The starting design is a 120-residue nanobody modelled against the tail terminator protein. All structures and binding effects here are computed, and none has been measured.

Target: MEAPITFPDVERLIIDNLKFRSEFAGVEIDNRPAADFDGKRKAVLVSRTGGAWVDDLHLDQPLVELEVYGPDKTAAHALSLLVRTALLQLRGTVYGSAVVHDVVETEAVRWFPDFNRPGANRYRTTVWLALRPVS

Starting design: QVQLQESGGGLVQPGGSLRLSCAASGLTYRANGMSWYRQAPGKERELVATTFSGFDLIQYADSVKGRFTISRDNAKNTVSLQMNSLKPEDTAVYYCNLYAVRGRDEEEYWGQGTQVTVSS

Modelled complex:
Amino acid sequence: MEAPITFPDVERLIIDNLKFRSEFAGVEIDNRPAADFDGKRKAVLVSRTGGAWVDDLHLDQPLVELEVYGPDKTAAHALSLLVRTALLQLRGTVYGSAVVHDVVETEAVRWFPDFNRPGANRYRTTVWLALRPVS
Amino acid sequence: QVQLQESGGGLVQPGGSLRLSCAASGLTYRANGMSWYRQAPGKERELVATTFSGFDLIQYADSVKGRFTISRDNAKNTVSLQMNSLKPEDTAVYYCNLYAVRGRDEEEYWGQGTQVTVSS
Repeated sequence: MEAPITFPDVERLIIDNLKFRSEFAGVEIDNRPAADFDGKRKAVLVSRTGGAWVDDLHLDQPLVELEVYGPDKTAAHALSLLVRTALLQLRGTVYGSAVVHDVVETEAVRWFPDFNRPGANRYRTTVWLALRPVS
Repeated sequence: QVQLQESGGGLVQPGGSLRLSCAASGLTYRANGMSWYRQAPGKERELVATTFSGFDLIQYADSVKGRFTISRDNAKNTVSLQMNSLKPEDTAVYYCNLYAVRGRDEEEYWGQGTQVTVSS
């Protein structure tokens, strides 16, 4: 058995890619909310919620949830559609020791109320990625 | 509800061939992986081959490369494992495994297994 392959943090992969894009200028993109975040401004939260890392396959297949906020419902929805497009465009990108082989949308953009932040506007989408080693 | 049924196991001489099949019912298909694992007596279950239809990706354990071929029939919701040039060390119970993602939920299913015995 060869030693396990180390894959990069997929949350960082997505955050770094999205922050690079001009359509997200002024959007807070992170894997945790700011300390006083009330959910009423443009933001994207990136969370790995699952997916198997199989040592013998040299593959990571993370399941990633994107939460998208805006100052009103229309703005949050519009931003979520831009996020969806950007996620699908990750295919073929290289990040550290990995290449994004594929990205599959498993949950379409949907309204997802944030009961911990009254009056916030949140949409959610979920993607499943295949990460392979560069070589 | 997804159920997996393996078939095609049996007794074969060294150098022989067998074809395993796994039929999945209760369909959960968009982006999923179907795999074959095996477990010999007294050993841990090990991966043999996998296919990810959602990613168009196929991978094999080093010990079976060139001898085993995994294939998938999406119309029949089956995955098959063609095993050629069989060796005594391939003797094991072979298990079908399905990994599926529906929305934000992950699901994993196992078949009951089928015995493969390679012996003269």

Numbering runs sequentially along each chain, not by an antibody scheme. The nanobody lies across the target's strands and nearby loops, mainly through CDR2 and CDR3. Its Phe52 and Phe55 pack on largely nonpolar surface, while Tyr99 rests on target Trp128. Binder Gly103 hydrogen-bonds to target Thr106, and binder Arg104 forms a salt bridge with target Glu65.

## Candidate 1

Gly33, in the binder's CDR1, has no steady contact with the target. With G33S, how would the binder fare against the starting design?

Prediction: Likely far worse. No reliable pose emerges, and the contacts do not say why. The starting design stays.

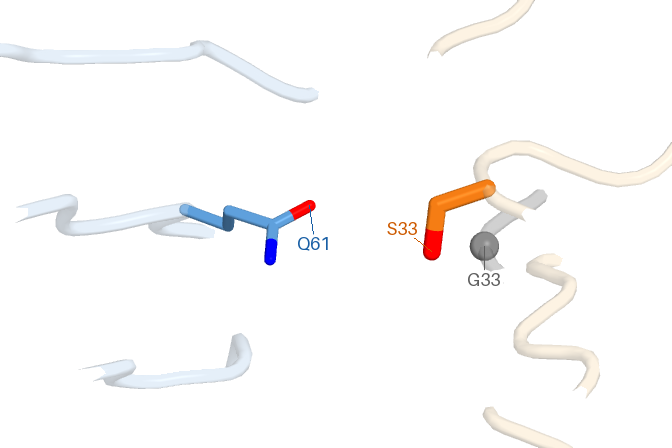
G33S near target Gln61, with old side chains gray, new ones orange and target residues blue. Only one of the repeated predictions is pictured each time, with dashes for its possible hydrogen bonds; the description keeps to bonds found in a majority of the models.

## Candidate 2

Binder Thr50 only grazes target Leu57, while Gly103 pairs its backbone with target Thr106. Is the T50V, G103A variant a tighter or a looser binder?

Prediction: Far looser, with no dependable pose. An added methyl might disturb the backbone pairing, but either mutation could be responsible.

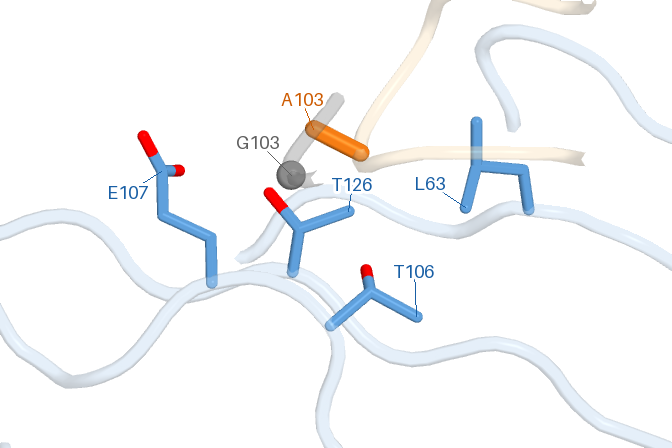
G103A laid onto the earlier design's pose, by target Leu63, Thr106, Glu107 and Thr126.

## Candidate 3

In CDR1, Asn32 brushes target Trp128 and Gly33 has no steady partner. Would swapping in the N32Y, G33S variant improve our hit?

Prediction: Yes, an improvement, and both mutations carry forward. Each new residue only grazes Trp128, but binder Asp56 gains a backbone hydrogen bond to target His101, and binder Gln59 bonds to target Arg132. Since G33S alone fares badly, Tyr32 seems to make the difference, perhaps by resettling the loops. Whether it needs Ser33 is untested.

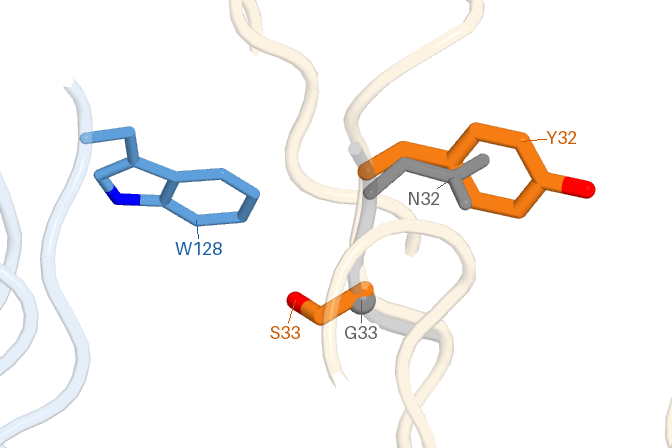
N32Y and G33S beside target Trp128.

## Candidate 4

Glu108, in CDR3, makes no lasting contact with the target. If E108Q were made, would binding suffer?

Prediction: No, it would improve, so E108Q joins the best design so far. Gln108 has no steady partner either, leaving the gain unexplained by contacts. Losing a negative charge might help indirectly.

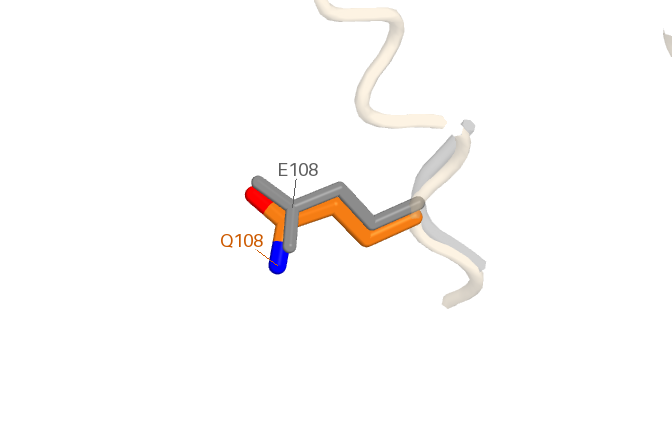
E108Q, with no target residue close enough to draw.

## Candidate 5

Binder Tyr99 packs on target Trp128. With Y99N, how would the binder compare with the best design so far?

Prediction: Likely worse. Asn99 keeps no steady contact, probably because a short polar amide cannot replace a broad ring against tryptophan.

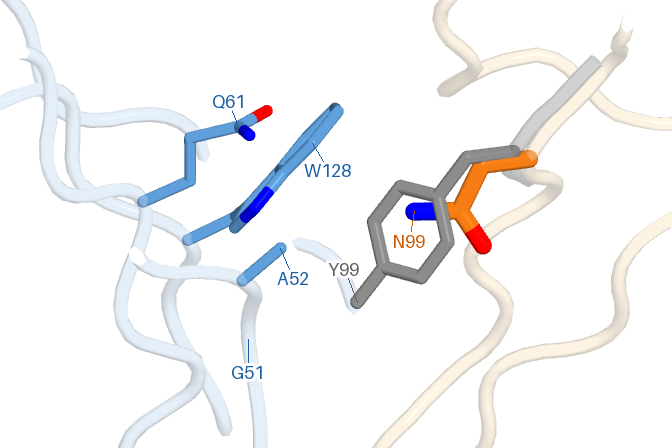
Y99N near target Gly51, Ala52, Gln61 and Trp128.

## Candidate 6

Y99I replaces that same ring on target Trp128 with a branched hydrocarbon. Is this variant tighter or looser?

Prediction: Far looser. Ile99 loses the contact, suggesting that hydrophobicity is not enough without tyrosine's reach and flat shape.

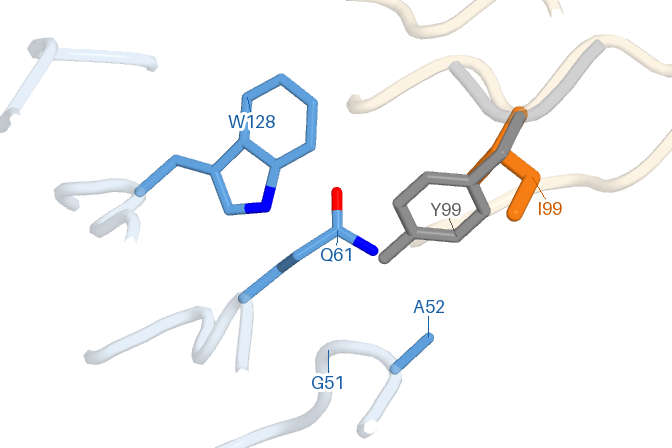
Y99I near target Gly51, Ala52, Gln61 and Trp128.

## Candidate 7

Binder Gln59 packs on target Leu57 and hydrogen-bonds to its backbone and to Arg132. Binder Glu106 packs on target Gly50 and bonds to the Gly51 backbone. Would Q59D with E106H improve our hit?

Prediction: No, a setback. Asp59 forms a salt bridge with Arg132 but leaves Leu57. His106 bonds to the target's Thr49 backbone and packs on Gly50 and Leu63, while binder Tyr99 picks up Gly51. The new contacts apparently do not repay the old, though neither mutation can be singled out.

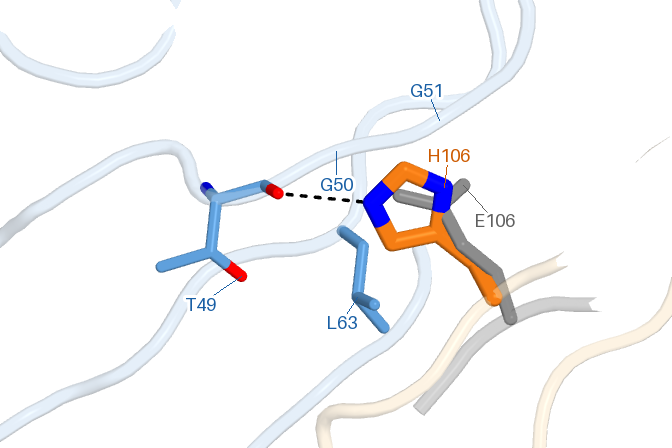
E106H by target Thr49, Gly50, Gly51 and Leu63.

## Candidate 8

Phe52, in CDR2, packs on target Leu59, Gln61 and Trp128. If F52I were made, would binding suffer?

Prediction: Yes, it would. Ile52 keeps Gln61 and Trp128 but loses Leu59, and binder Asp56 loses its bond to target His101. Despite new packing elsewhere, the smaller side chain seems unable to span this patch.

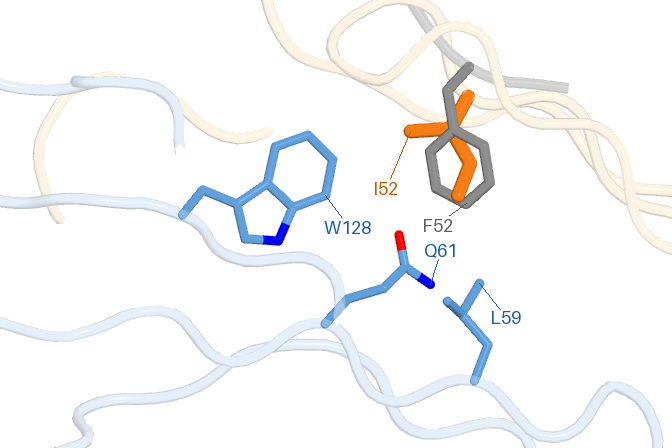
F52I against target Leu59, Gln61 and Trp128.

## Candidate 9

Binder Glu106 sits on target Gly50 and bonds to the Gly51 backbone. How would the binder fare with E106Q?

Prediction: Likely far worse. Gln106 keeps the bond but loses the Gly50 packing, and binder Tyr99 gains a bond to Gly51. These small shifts hardly explain the drop, so the negative charge itself may matter.

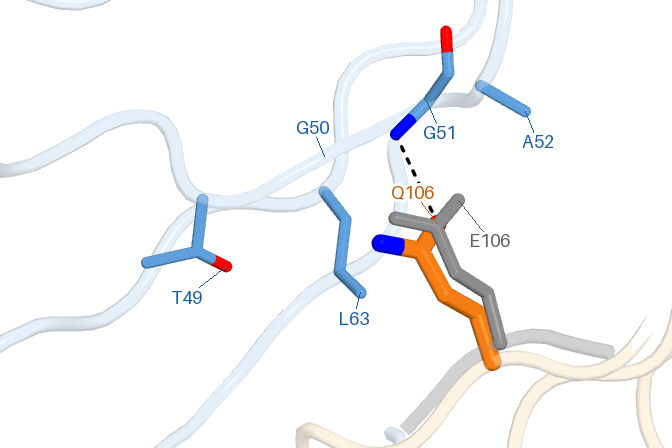
E106Q by target Thr49, Gly50, Gly51, Ala52 and Leu63.

## Candidate 10

Y99L puts leucine where the binder's tyrosine meets target Trp128. Does that make a tighter or a looser binder?

Prediction: Far looser, and no convincing pose is found. As with isoleucine, an aliphatic side chain seems a poor substitute for the ring.

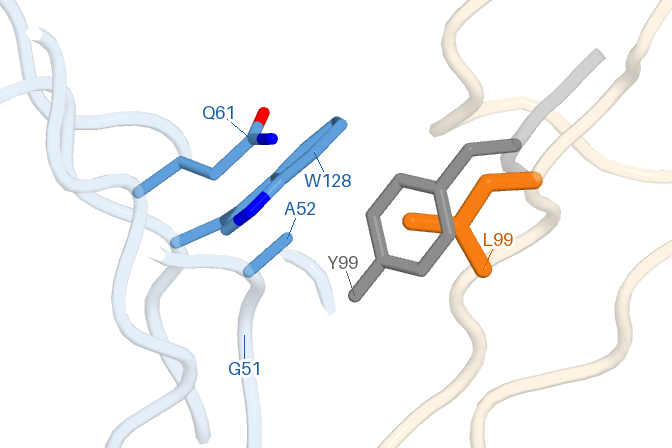
Y99L near target Gly51, Ala52, Gln61 and Trp128.

## Candidate 11

Binder Phe52 spans target Leu59, Gln61 and Trp128. Would the F52L variant improve on the best design so far?

Prediction: No, a setback. Leu52 holds only Gln61. Binder Asp56 also loses its bond to target His101, and binder Leu57 leaves target Leu59, suggesting that the phenyl ring helps seat its neighbours.

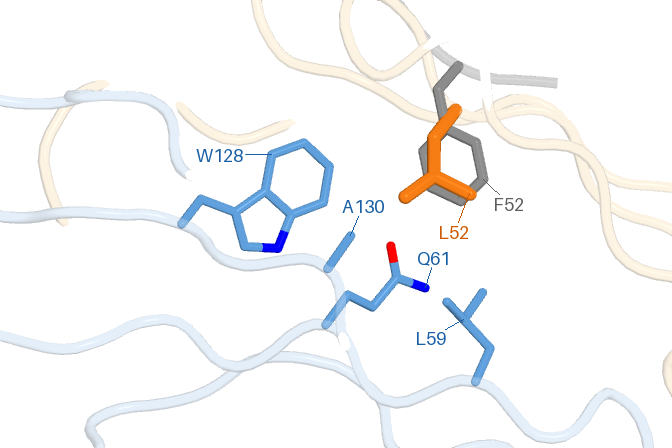
F52L near target Leu59, Gln61, Trp128 and Ala130.

## Candidate 12

Y99H exchanges the tyrosine on target Trp128 for another aromatic residue. Would binding suffer?

Prediction: Yes, it would. His99 makes no steady contact. Its ring is smaller and more polar, so aromaticity alone appears insufficient.

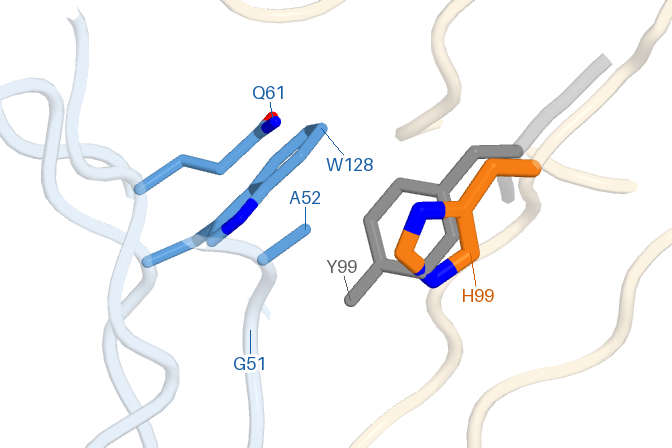
Y99H near target Gly51, Ala52, Gln61 and Trp128.

## Candidate 13

Gly54, in CDR2, lightly touches target Asp102 and Val104. How would the binder fare with G54A?

Prediction: Likely better, and G54A is carried forward. Ala54 packs on Val104. Its methyl probably fills a small gap beside that nonpolar side chain, and may also stiffen the loop.

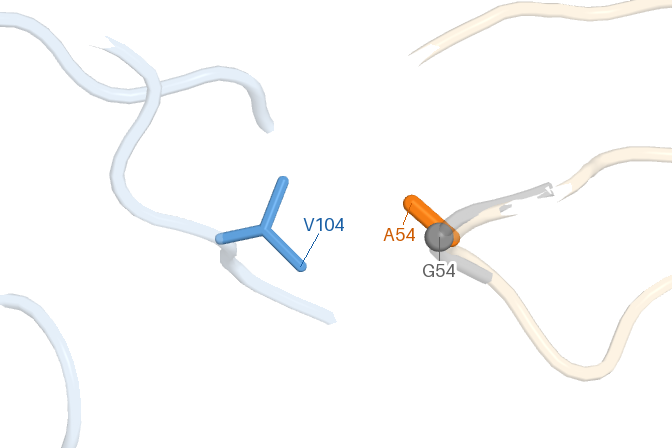
G54A beside target Val104.

## Candidate 14

Binder Phe55 covers target Asp102, Val104, Trp128, Leu129 and Ala130, and Gly103 pairs with target Thr106. Is the F55L, G103P variant tighter or looser?

Prediction: Far looser, with no trustworthy pose. Leucine offers less surface, and proline lacks the backbone NH that pairing can require. Either could account for the loss.

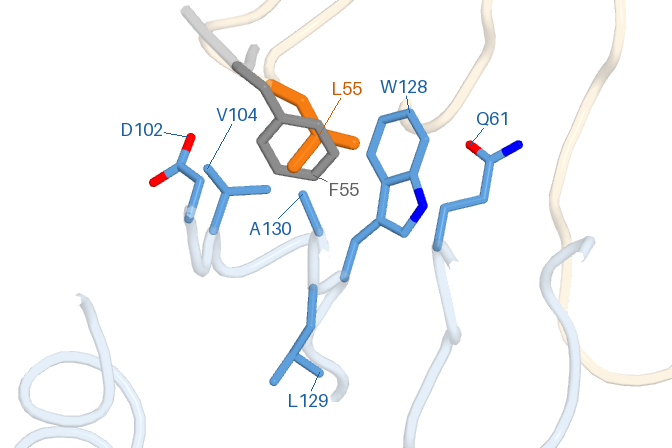
F55L near target Asp102, Val104, Trp128, Leu129 and Ala130.

## Candidate 15

Binder Tyr99 rests on target Trp128, and Glu106 bonds to the target's Gly51 backbone. Would Y99N and E106Q together improve our hit?

Prediction: No, a large setback. Gln106 retains its bond, but Asn99 has no steady partner. Each mutation is unfavorable alone in an earlier design, and neither appears to rescue the other.

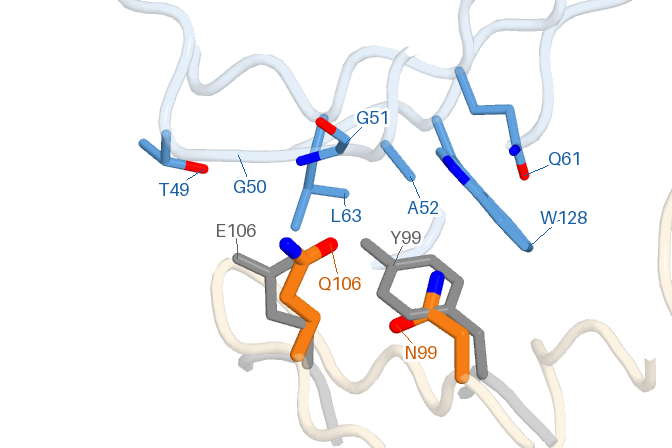
E106Q and Y99N near target Gly50, Gly51, Leu63 and Trp128.

## Candidate 16

Binder Phe55 fills the patch around target Val104 and Trp128. Arg104 of the binder pairs with target Glu65, close to the like-charged Arg124. If F55W and R104Y were made, would binding suffer?

Prediction: Yes, it would. Trp55 keeps the same partners and Tyr104 packs on Arg124, but the salt bridge is gone. That loss is a plausible cause, though the bulkier tryptophan could contribute.

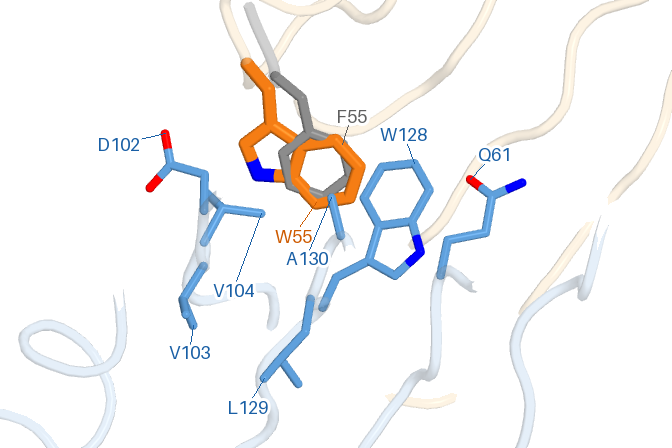
F55W against target Asp102, Val104, Trp128, Leu129 and Ala130.

## Candidate 17

F52H changes the binder ring that lies on target Leu59, Gln61 and Trp128. How would it fare against the best design so far?

Prediction: Likely worse. His52 retains only Leu59. Binder Ala54 shifts from target Val104 to Trp128, and Asp56 again loses its bond to target His101. The site seems to need a larger, nonpolar ring.

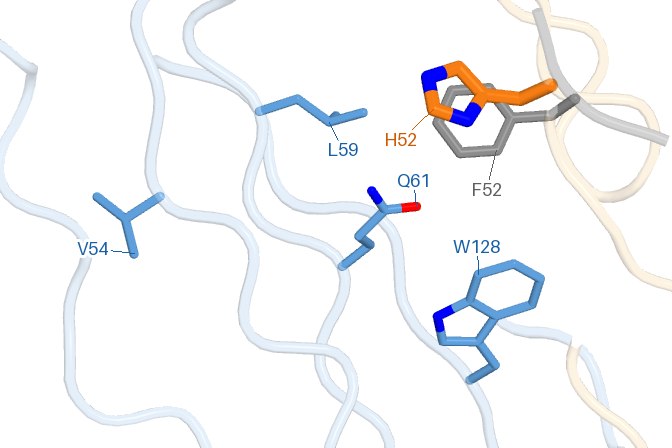
F52H near target Val54, Leu59, Gln61 and Trp128.

## Candidate 18

Binder Asp56 makes a backbone hydrogen bond to target His101, and Tyr99 packs on target Trp128. Is the D56T, Y99N variant tighter or looser?

Prediction: Far looser. Thr56 merely skims target His101 and Asp102, and Asn99 has no steady contact. Y99N alone costs less in an earlier design, so D56T may add to the damage.

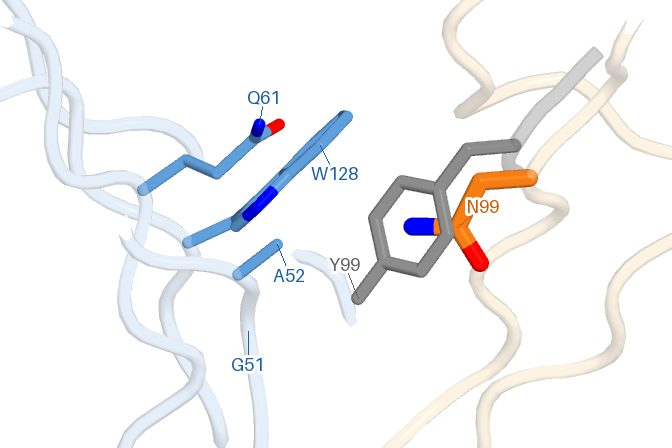
Y99N near target Gly51, Ala52, Gln61 and Trp128.

## What this target wants

The best design overall is candidate 13, carrying N32Y, G33S, G54A and E108Q. It is predicted to bind far better than the starting design, with a confidently modelled interface.

Final design: QVQLQESGGGLVQPGGSLRLSCAASGLTYRAYSMSWYRQAPGKERELVATTFSAFDLIQYADSVKGRFTISRDNAKNTVSLQMNSLKPEDTAVYYCNLYAVRGRDEEQYWGQGTQVTVSS

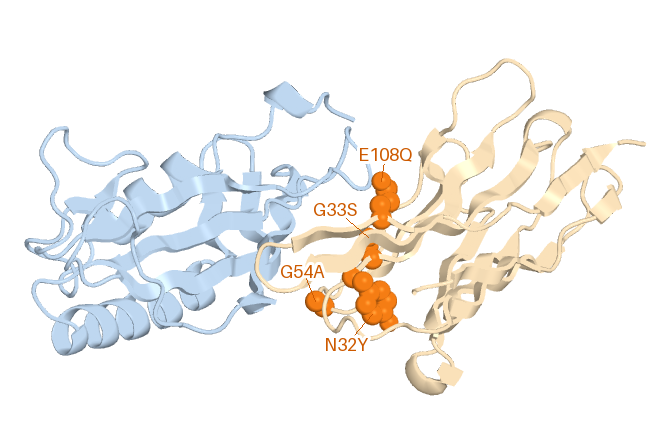
The final complex, with the target pale blue, the binder pale orange and side chains that differ from the start as orange spheres.

The predictions favor large aromatic side chains around target Trp128. The binder's Phe52 beats isoleucine, leucine and histidine, and its Tyr99 beats those three and asparagine. Phe55 packs broadly on the same region, although it is never changed alone. Beside it, a small nonpolar Ala54 suits target Val104.

Around this core, the models favor keeping the binder's Glu106 at target Gly51. They also support, on evidence from paired mutations only, Gly103 for backbone pairing with target Thr106, Arg104 for the salt bridge to target Glu65, and Asp56 at target His101. At the margins they prefer Tyr32 together with Ser33, and a neutral Gln108.

The changes to avoid, by these predictions, are shrinking the rings at binder positions 52 and 99, neutralizing Glu106, and introducing Ser33 without Tyr32.